# Design review: a minibinder against a bacterial RidA family protein

The target is a bacterial protein of the RidA family. Its binding site consists almost entirely of loops, which present hydrophobic side chains, charged residues and exposed backbone.

Target sequence: MARRSIDIEGFEHSNPIPAATRVGPLVMSSITPPFNPGGRSVPDTLEEQIDNLFTHVGKMLEAAGASWDHMAKMTFYVTDPVASRNALNGPWERFFPDPQSRPARHNLQVPDTGGKVLISCTFVAYVED

Starting binder, 80 residues: GKEEKAKELIEALDNDAKASELVEELYEDHDGDFDAFRDFLREEFKELLAEADDYTEEEVDELVDDIVDDQKSWLYMMNQ

A model of the two together, with the target as the first chain:
Amino acid sequence: MARRSIDIEGFEHSNPIPAATRVGPLVMSSITPPFNPGGRSVPDTLEEQIDNLFTHVGKMLEAAGASWDHMAKMTFYVTDPVASRNALNGPWERFFPDPQSRPARHNLQVPDTGGKVLISCTFVAYVED
Amino acid sequence: GKEEKAKELIEALDNDAKASELVEELYEDHDGDFDAFRDFLREEFKELLAEADDYTEEEVDELVDDIVDDQKSWLYMMNQ
């Protein structure tokens, strides 16, 4: 099968979209929210929300048969671009410690929706055999 | 009923998965009206927590706002 929908427990979209999809070596996600693992609550701080994003992305990569080493690009959707860029650098360097082998990264500002979400993301990964 | 679900929600507040299911059921029982849902939770939680001297009324309001805002966040993110 050329395309496979990937889901992780607890991330069922209301619309008919998967958490991610794999097409051969290519893995692409839908929007990944910052909910606390195992539930639907959103932590108060930007740092905690970022940690949740990386936890969920890690689960999607594993379910896709991929790893962090296959990450090609992460796009972050943020309410505060300056705060988010600063807060992301620590986790970024921890997950991608080799400065000569880091994924592309970009932050795009989105409107505040009135809820608690400060940051969400999508990713593209490429799996080489 | 709604009142029994609210009591169950209070008992499940430290279990995010169970609390989240009860929150969604209560929200749907209010036809997706966040204001009605918030008002209902405030009245029930004041009775069950604040009048029992476990929480101040301000603490109840903050807890209810967190619950409602979590549900709003969930619906926004999972209805893309």

The binder engages the site through helix 2, helix 4 and its C-terminus. All structures and binding effects here are computed, and none has been tested by experiment. Each round mutates the baseline, the best design so far. Residues belong to the binder unless identified as the target's.

## Round 1

Aspartate 16 changes to leucine, and glutamine 80 to isoleucine. Asp16 hydrogen-bonds to target Arg40 and Ser41, while Gln80 contacts target Asn15 and Ile31. The pair is expected to reduce affinity sharply, and no reliable bound structure emerges. Leucine cannot make aspartate's side-chain hydrogen bonds, a plausible cause, though either mutation could be responsible.

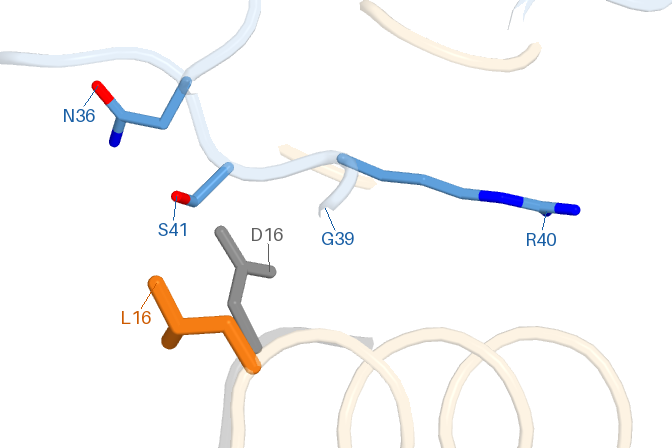
Aspartate 16 to leucine, overlaid on the earlier pose near target Gly39, Arg40 and Ser41, with the old side chain gray, the new one orange and target residues blue. The close-ups each come from a single predicted structure, whose polar contacts are dashed; only those that persist from model to model count as bonds in the text.

## Round 2

This round takes tyrosine 76 to asparagine, methionine 77 to leucine and glutamine 80 to aspartate. Tyr76 rests on target Thr113, and Met77 covers a largely hydrophobic patch formed by target Ile31, Pro33, Phe35, Val117 and Ser120, with Gln80 at its edge. Predicted binding is greatly reduced. The binder's placement becomes uncertain, so poorer hydrophobic packing is only a possible explanation.

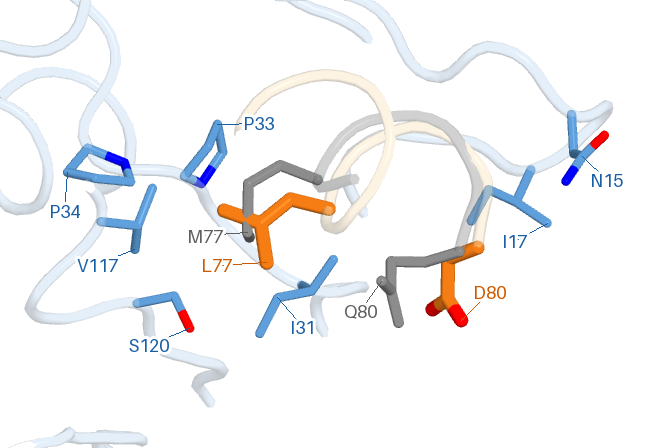
Methionine 77 to leucine and glutamine 80 to aspartate, near target Asn15, Ile31, Pro33 and Val117.

## Round 3

Tryptophan 74, which lies against target Phe35 and Arg40, changes to arginine, and methionine 77, on the hydrophobic patch, to histidine. The calculation strongly disfavors the combination and finds no dependable pose. Both replacements are more polar, and the new arginine may repel target Arg40.

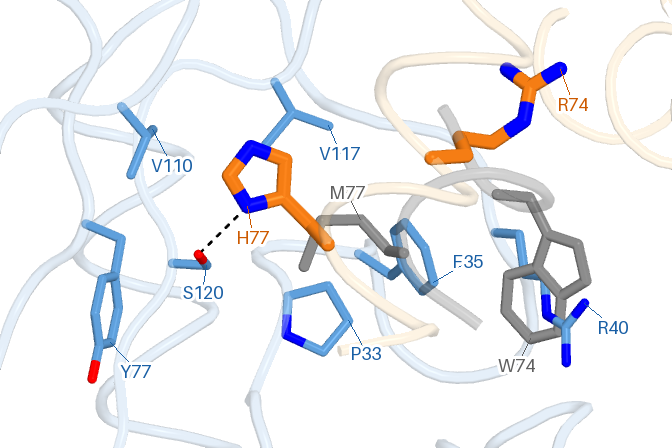
Tryptophan 74 to arginine and methionine 77 to histidine, near target Pro33, Phe35, Arg40 and Val117.

## Round 4

Serine 73, hydrogen-bonded from helix 4 to the backbone of target Lys116, changes to phenylalanine. This is predicted to diminish binding severely. No convincing complex results, perhaps because the ring is too large to fit so close to the target loop.

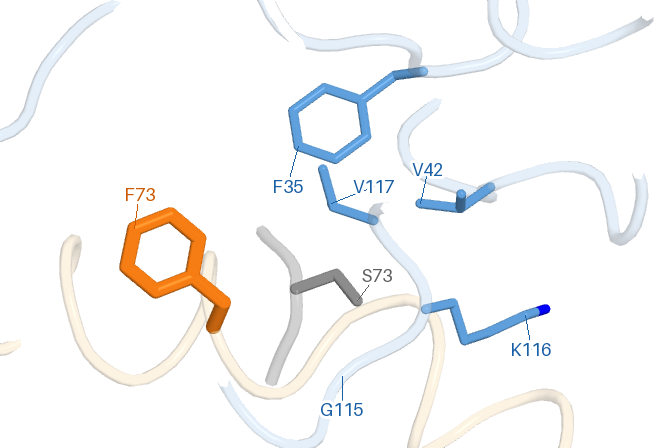
Serine 73 to phenylalanine, overlaid on the earlier pose near target Phe35, Val42, Lys116 and Val117.

## Round 5

The mutations are serine 20 to glycine, alanine 36 to serine and methionine 77 to tyrosine. Ser20 hydrogen-bonds to the backbone of target Arg40, Ala36 in helix 3 has no lasting target contact, and Met77 occupies the hydrophobic patch. Together they are expected to enhance affinity, and all three enter the baseline.

Tyr77 keeps the patch contacts and adds a hydrogen bond from its backbone to target His13, while Ser73 now meets target Phe35. Gly20 only grazes target Arg40, and Ser36 stays off the interface. The aromatic ring may suit the patch better, but its contribution is not isolated.

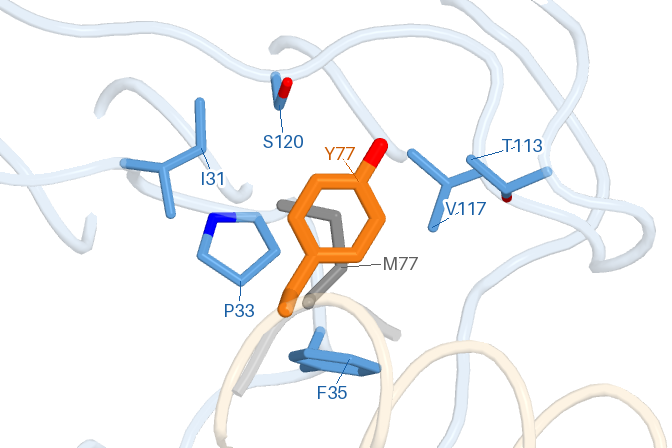
Methionine 77 to tyrosine, near target Ile31, Pro33, Phe35 and Val117.

## Round 6

Methionine 78 changes to alanine. Near the end of helix 4, the methionine lies against target Phe11, Glu12, His13, Pro33 and Phe35. The mutation is expected to hurt. Ala78 retains backbone hydrogen bonding to target Ser14 but loses that packing, which suggests that the longer side chain contributes.

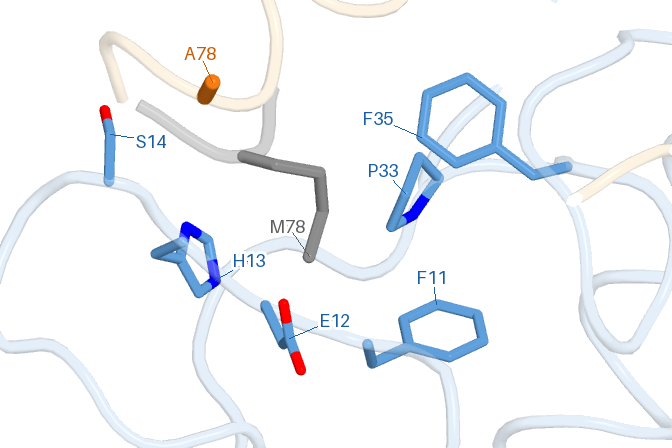
Methionine 78 to alanine, near target Phe11, His13, Ser14 and Phe35.

## Round 7

Tyrosine 77, on the hydrophobic patch, changes to aspartate, and glutamine 80, whose backbone bonds to target Asn15, to methionine. Predicted binding falls steeply. Asp77 reaches only target Pro33 and Phe35, while Met80 trades the hydrogen bond for contact with target Ile31. Placing a short, charged side chain on a nonpolar surface is probably costly.

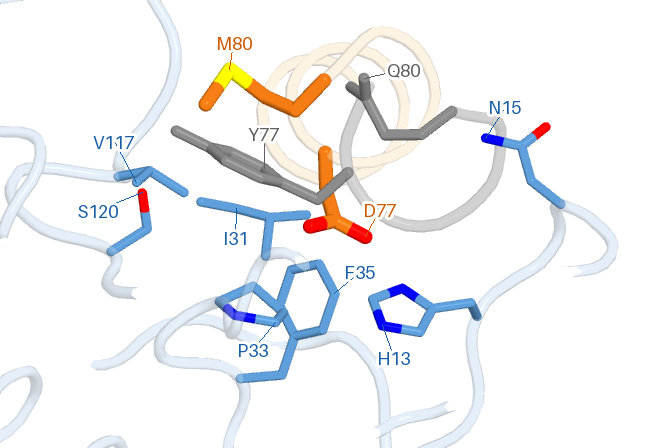
Tyrosine 77 to aspartate and glutamine 80 to methionine, near target Asn15, Ile31, Pro33 and Phe35.

## Round 8

Aspartate 69, which leans on target Lys116 from helix 4, changes to leucine. Predicted binding is essentially unchanged, and the baseline stands. Leu69 also reaches target Gly115. Meanwhile Asp66 forms a salt bridge with target Lys116 but approaches the like-charged target Asp44, so gains and costs may cancel.

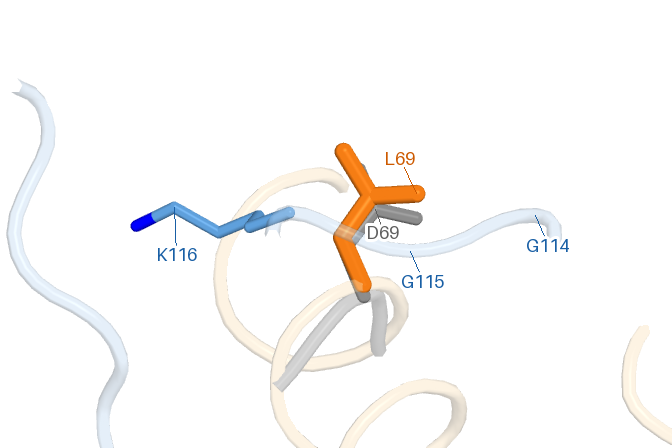
Aspartate 69 to leucine, near target Gly114, Gly115 and Lys116.

## Round 9

Methionine 78, nestled against target Phe11, His13, Phe35 and their neighbors, changes to phenylalanine. The calculation shows no clear preference, so methionine stays. The ring packs against the same residues. Given the alanine result, this position appears to need hydrophobic bulk more than one particular shape.

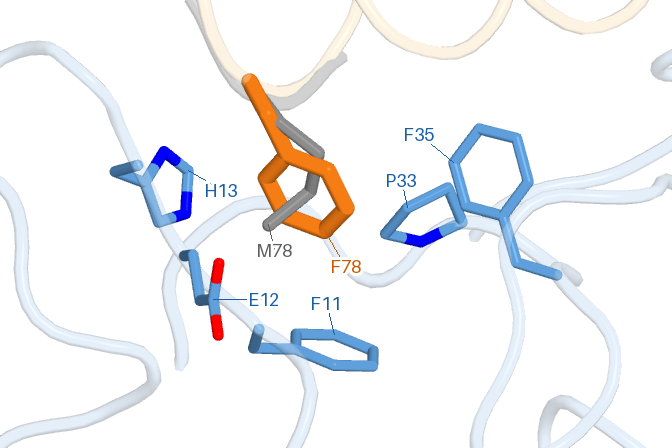
Methionine 78 to phenylalanine, near target Phe11, His13, Pro33 and Phe35.

## Round 10

Alanine 17 in helix 2, which just brushes target Gly38 and Gly39, changes to leucine. This is predicted to boost binding and is carried forward. Leu17 adds only a glancing contact with target Arg40. Elsewhere Lys72 meets target Gly114, and Asn79 loses a hydrogen bond to target Asn15. These small shifts do not clearly explain the gain.

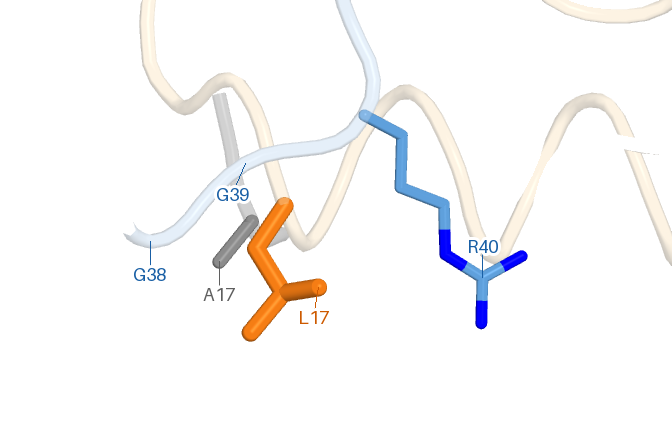
Alanine 17 to leucine, near target Gly38, Gly39 and Arg40.

## Round 11

This round takes aspartate 70 to methionine and lysine 72 to glutamine. Asp70 touches target Ser41, hydrogen-bonds to the backbone of target Val42 and forms a salt bridge with target Lys116. Lys72 contacts target Gly114. The pair is expected to reduce affinity.

Met70 lies against target Arg40 and Ser41 without those polar bonds, Gln72 has no steady partner, and Ser73 loses its bond to target Lys116. The disrupted polar network is the likely cost.

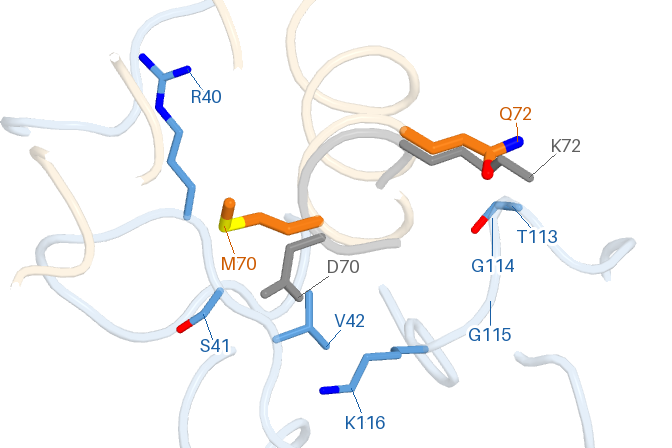
Aspartate 70 to methionine and lysine 72 to glutamine, near target Ser41, Val42, Gly114 and Lys116.

## Round 12

Serine 73 changes to tryptophan, and tryptophan 74 to aspartate. Both original residues touch target Phe35, with Ser73 also bonding to target Lys116 and Trp74 resting on target Arg40. The variant is heavily disfavored by the calculation and cannot be placed reliably. Crowding at 73 would agree with round 4, and removing the ring at 74 may add to the damage.

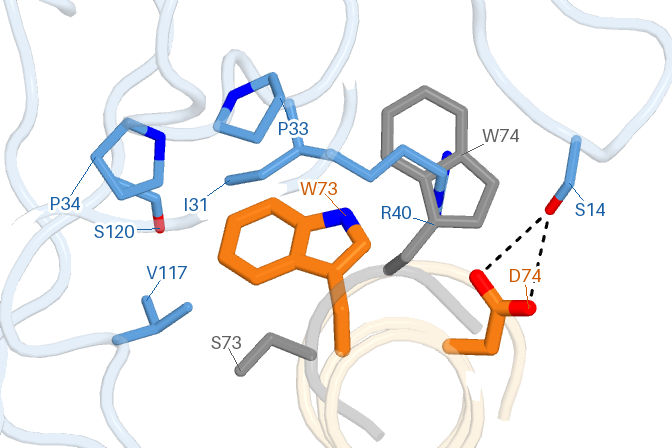
Serine 73 to tryptophan and tryptophan 74 to aspartate, near target Ile31, Pro33, Arg40 and Val117.

## Round 13

Glutamate 21 in helix 2, in marginal contact with target Arg40, changes to aspartate. Predicted binding is greatly reduced. Asp21 gains a salt bridge to that arginine, while Lys72 loses contact with target Gly114. The contacts do not account for so large a drop.

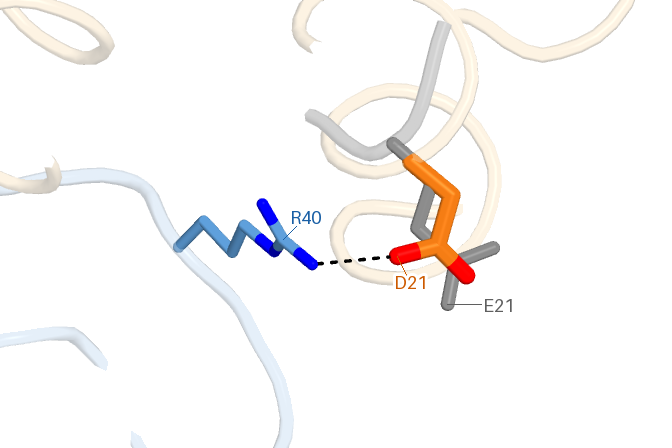
Glutamate 21 to aspartate, near target Arg40.

## Round 14

The mutations are serine 73 to aspartate and asparagine 79 to lysine. Ser73 contacts target Phe35 and the backbone of target Lys116, and Asn79 sits against target Ser14. Predicted binding is improved, and both join the baseline.

Asp73 hydrogen-bonds to target Thr113 and the backbone of target Lys116 and Val117, and packs more extensively, although Asp70 loses its salt bridge. Lys79 simply keeps the contact with target Ser14. A compact carboxylate suits a loop offering backbone NH groups, making Asp73 the likelier contributor, though it is not tested alone.

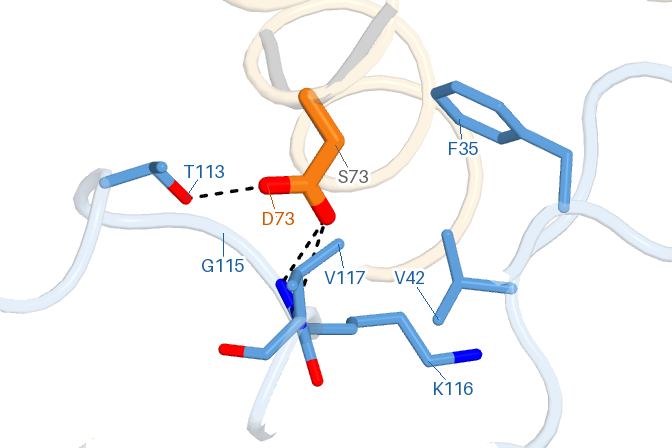
Serine 73 to aspartate, near target Phe35, Thr113, Lys116 and Val117.

## Round 15

Histidine 30, a helix 2 residue with no persistent target contact, changes to threonine. Expected affinity stays about level, and histidine is retained. Thr30 is likewise off the interface, which probably explains the indifference, even though Asp70 regains its salt bridge to target Lys116.

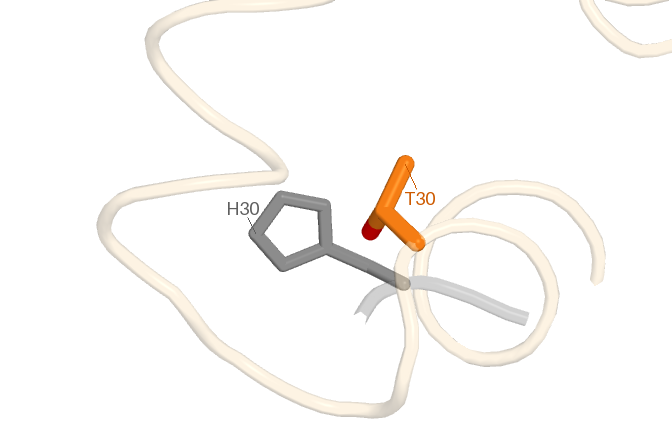
Histidine 30 to threonine, with no target residue close enough to show.

## Round 16

Aspartate 69, now against target Gly115 and Lys116, changes to lysine, and glutamine 71, which has no steady target partner, to phenylalanine. The combination is expected to help, and both are kept.

Lys69 holds the same contacts, Phe71 stays off the target, and the salt bridge from Asp70 to target Lys116 returns. That bridge also returns in round 15 without benefit, so the contacts leave the gain unexplained. Lysine might ease repulsion within the acidic helix 4, or phenylalanine might stabilize the binder's fold.

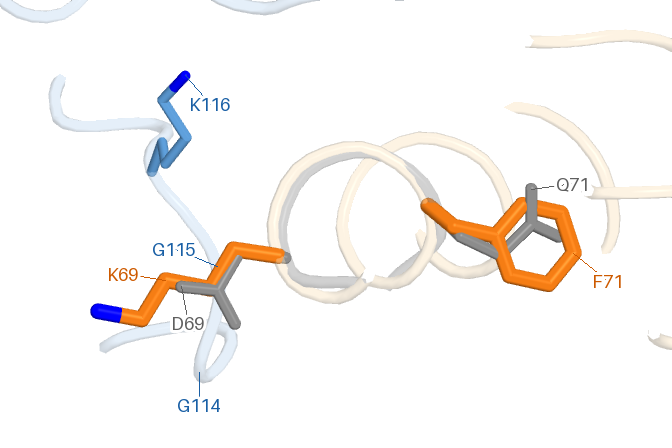
Aspartate 69 to lysine and glutamine 71 to phenylalanine, near target Gly114, Gly115 and Lys116.

## The resulting design

The round 16 design is the best overall, with predicted binding far better than at the start. It carries Leu17, Gly20, Ser36, Lys69, Phe71, Asp73, Tyr77 and Lys79.

Final sequence: GKEEKAKELIEALDNDLKAGELVEELYEDHDGDFDSFRDFLREEFKELLAEADDYTEEEVDELVDDIVKDFKDWLYYMKQ

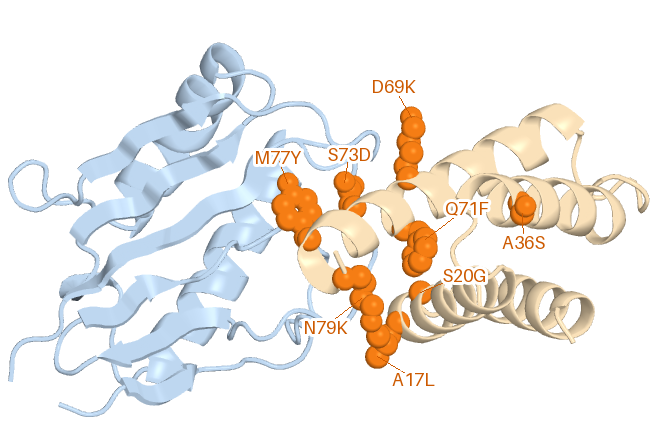
The final complex, with the target pale blue, the binder pale orange and side chains that differ from the start as orange spheres.

## What this target wants from a binder

The predictions favor large hydrophobic or aromatic side chains near the end of helix 4. Trp74 meets target Phe35 and Arg40, Tyr77 covers the patch around target Ile31, Pro33 and Val117, and either methionine or phenylalanine at 78 packs against target Phe11 and His13.

Around that core, they favor short acidic side chains that bond to target backbone: Asp16 at target Arg40 and Ser41, Asp70 at target Val42, and Asp73 at target Lys116 and Val117. Leucine is preferred to alanine at 17, and position 69 tolerates varied chemistry, with Lys69 and Phe71 supported only as a pair.

Single mutations argue against a bulky ring at 73, alanine at 78 and aspartate at 21. With less certainty, because the evidence comes from combined mutations, the predictions also disfavor charged residues at 74 or 77 and hydrophobic replacements for Asp16 or Asp70.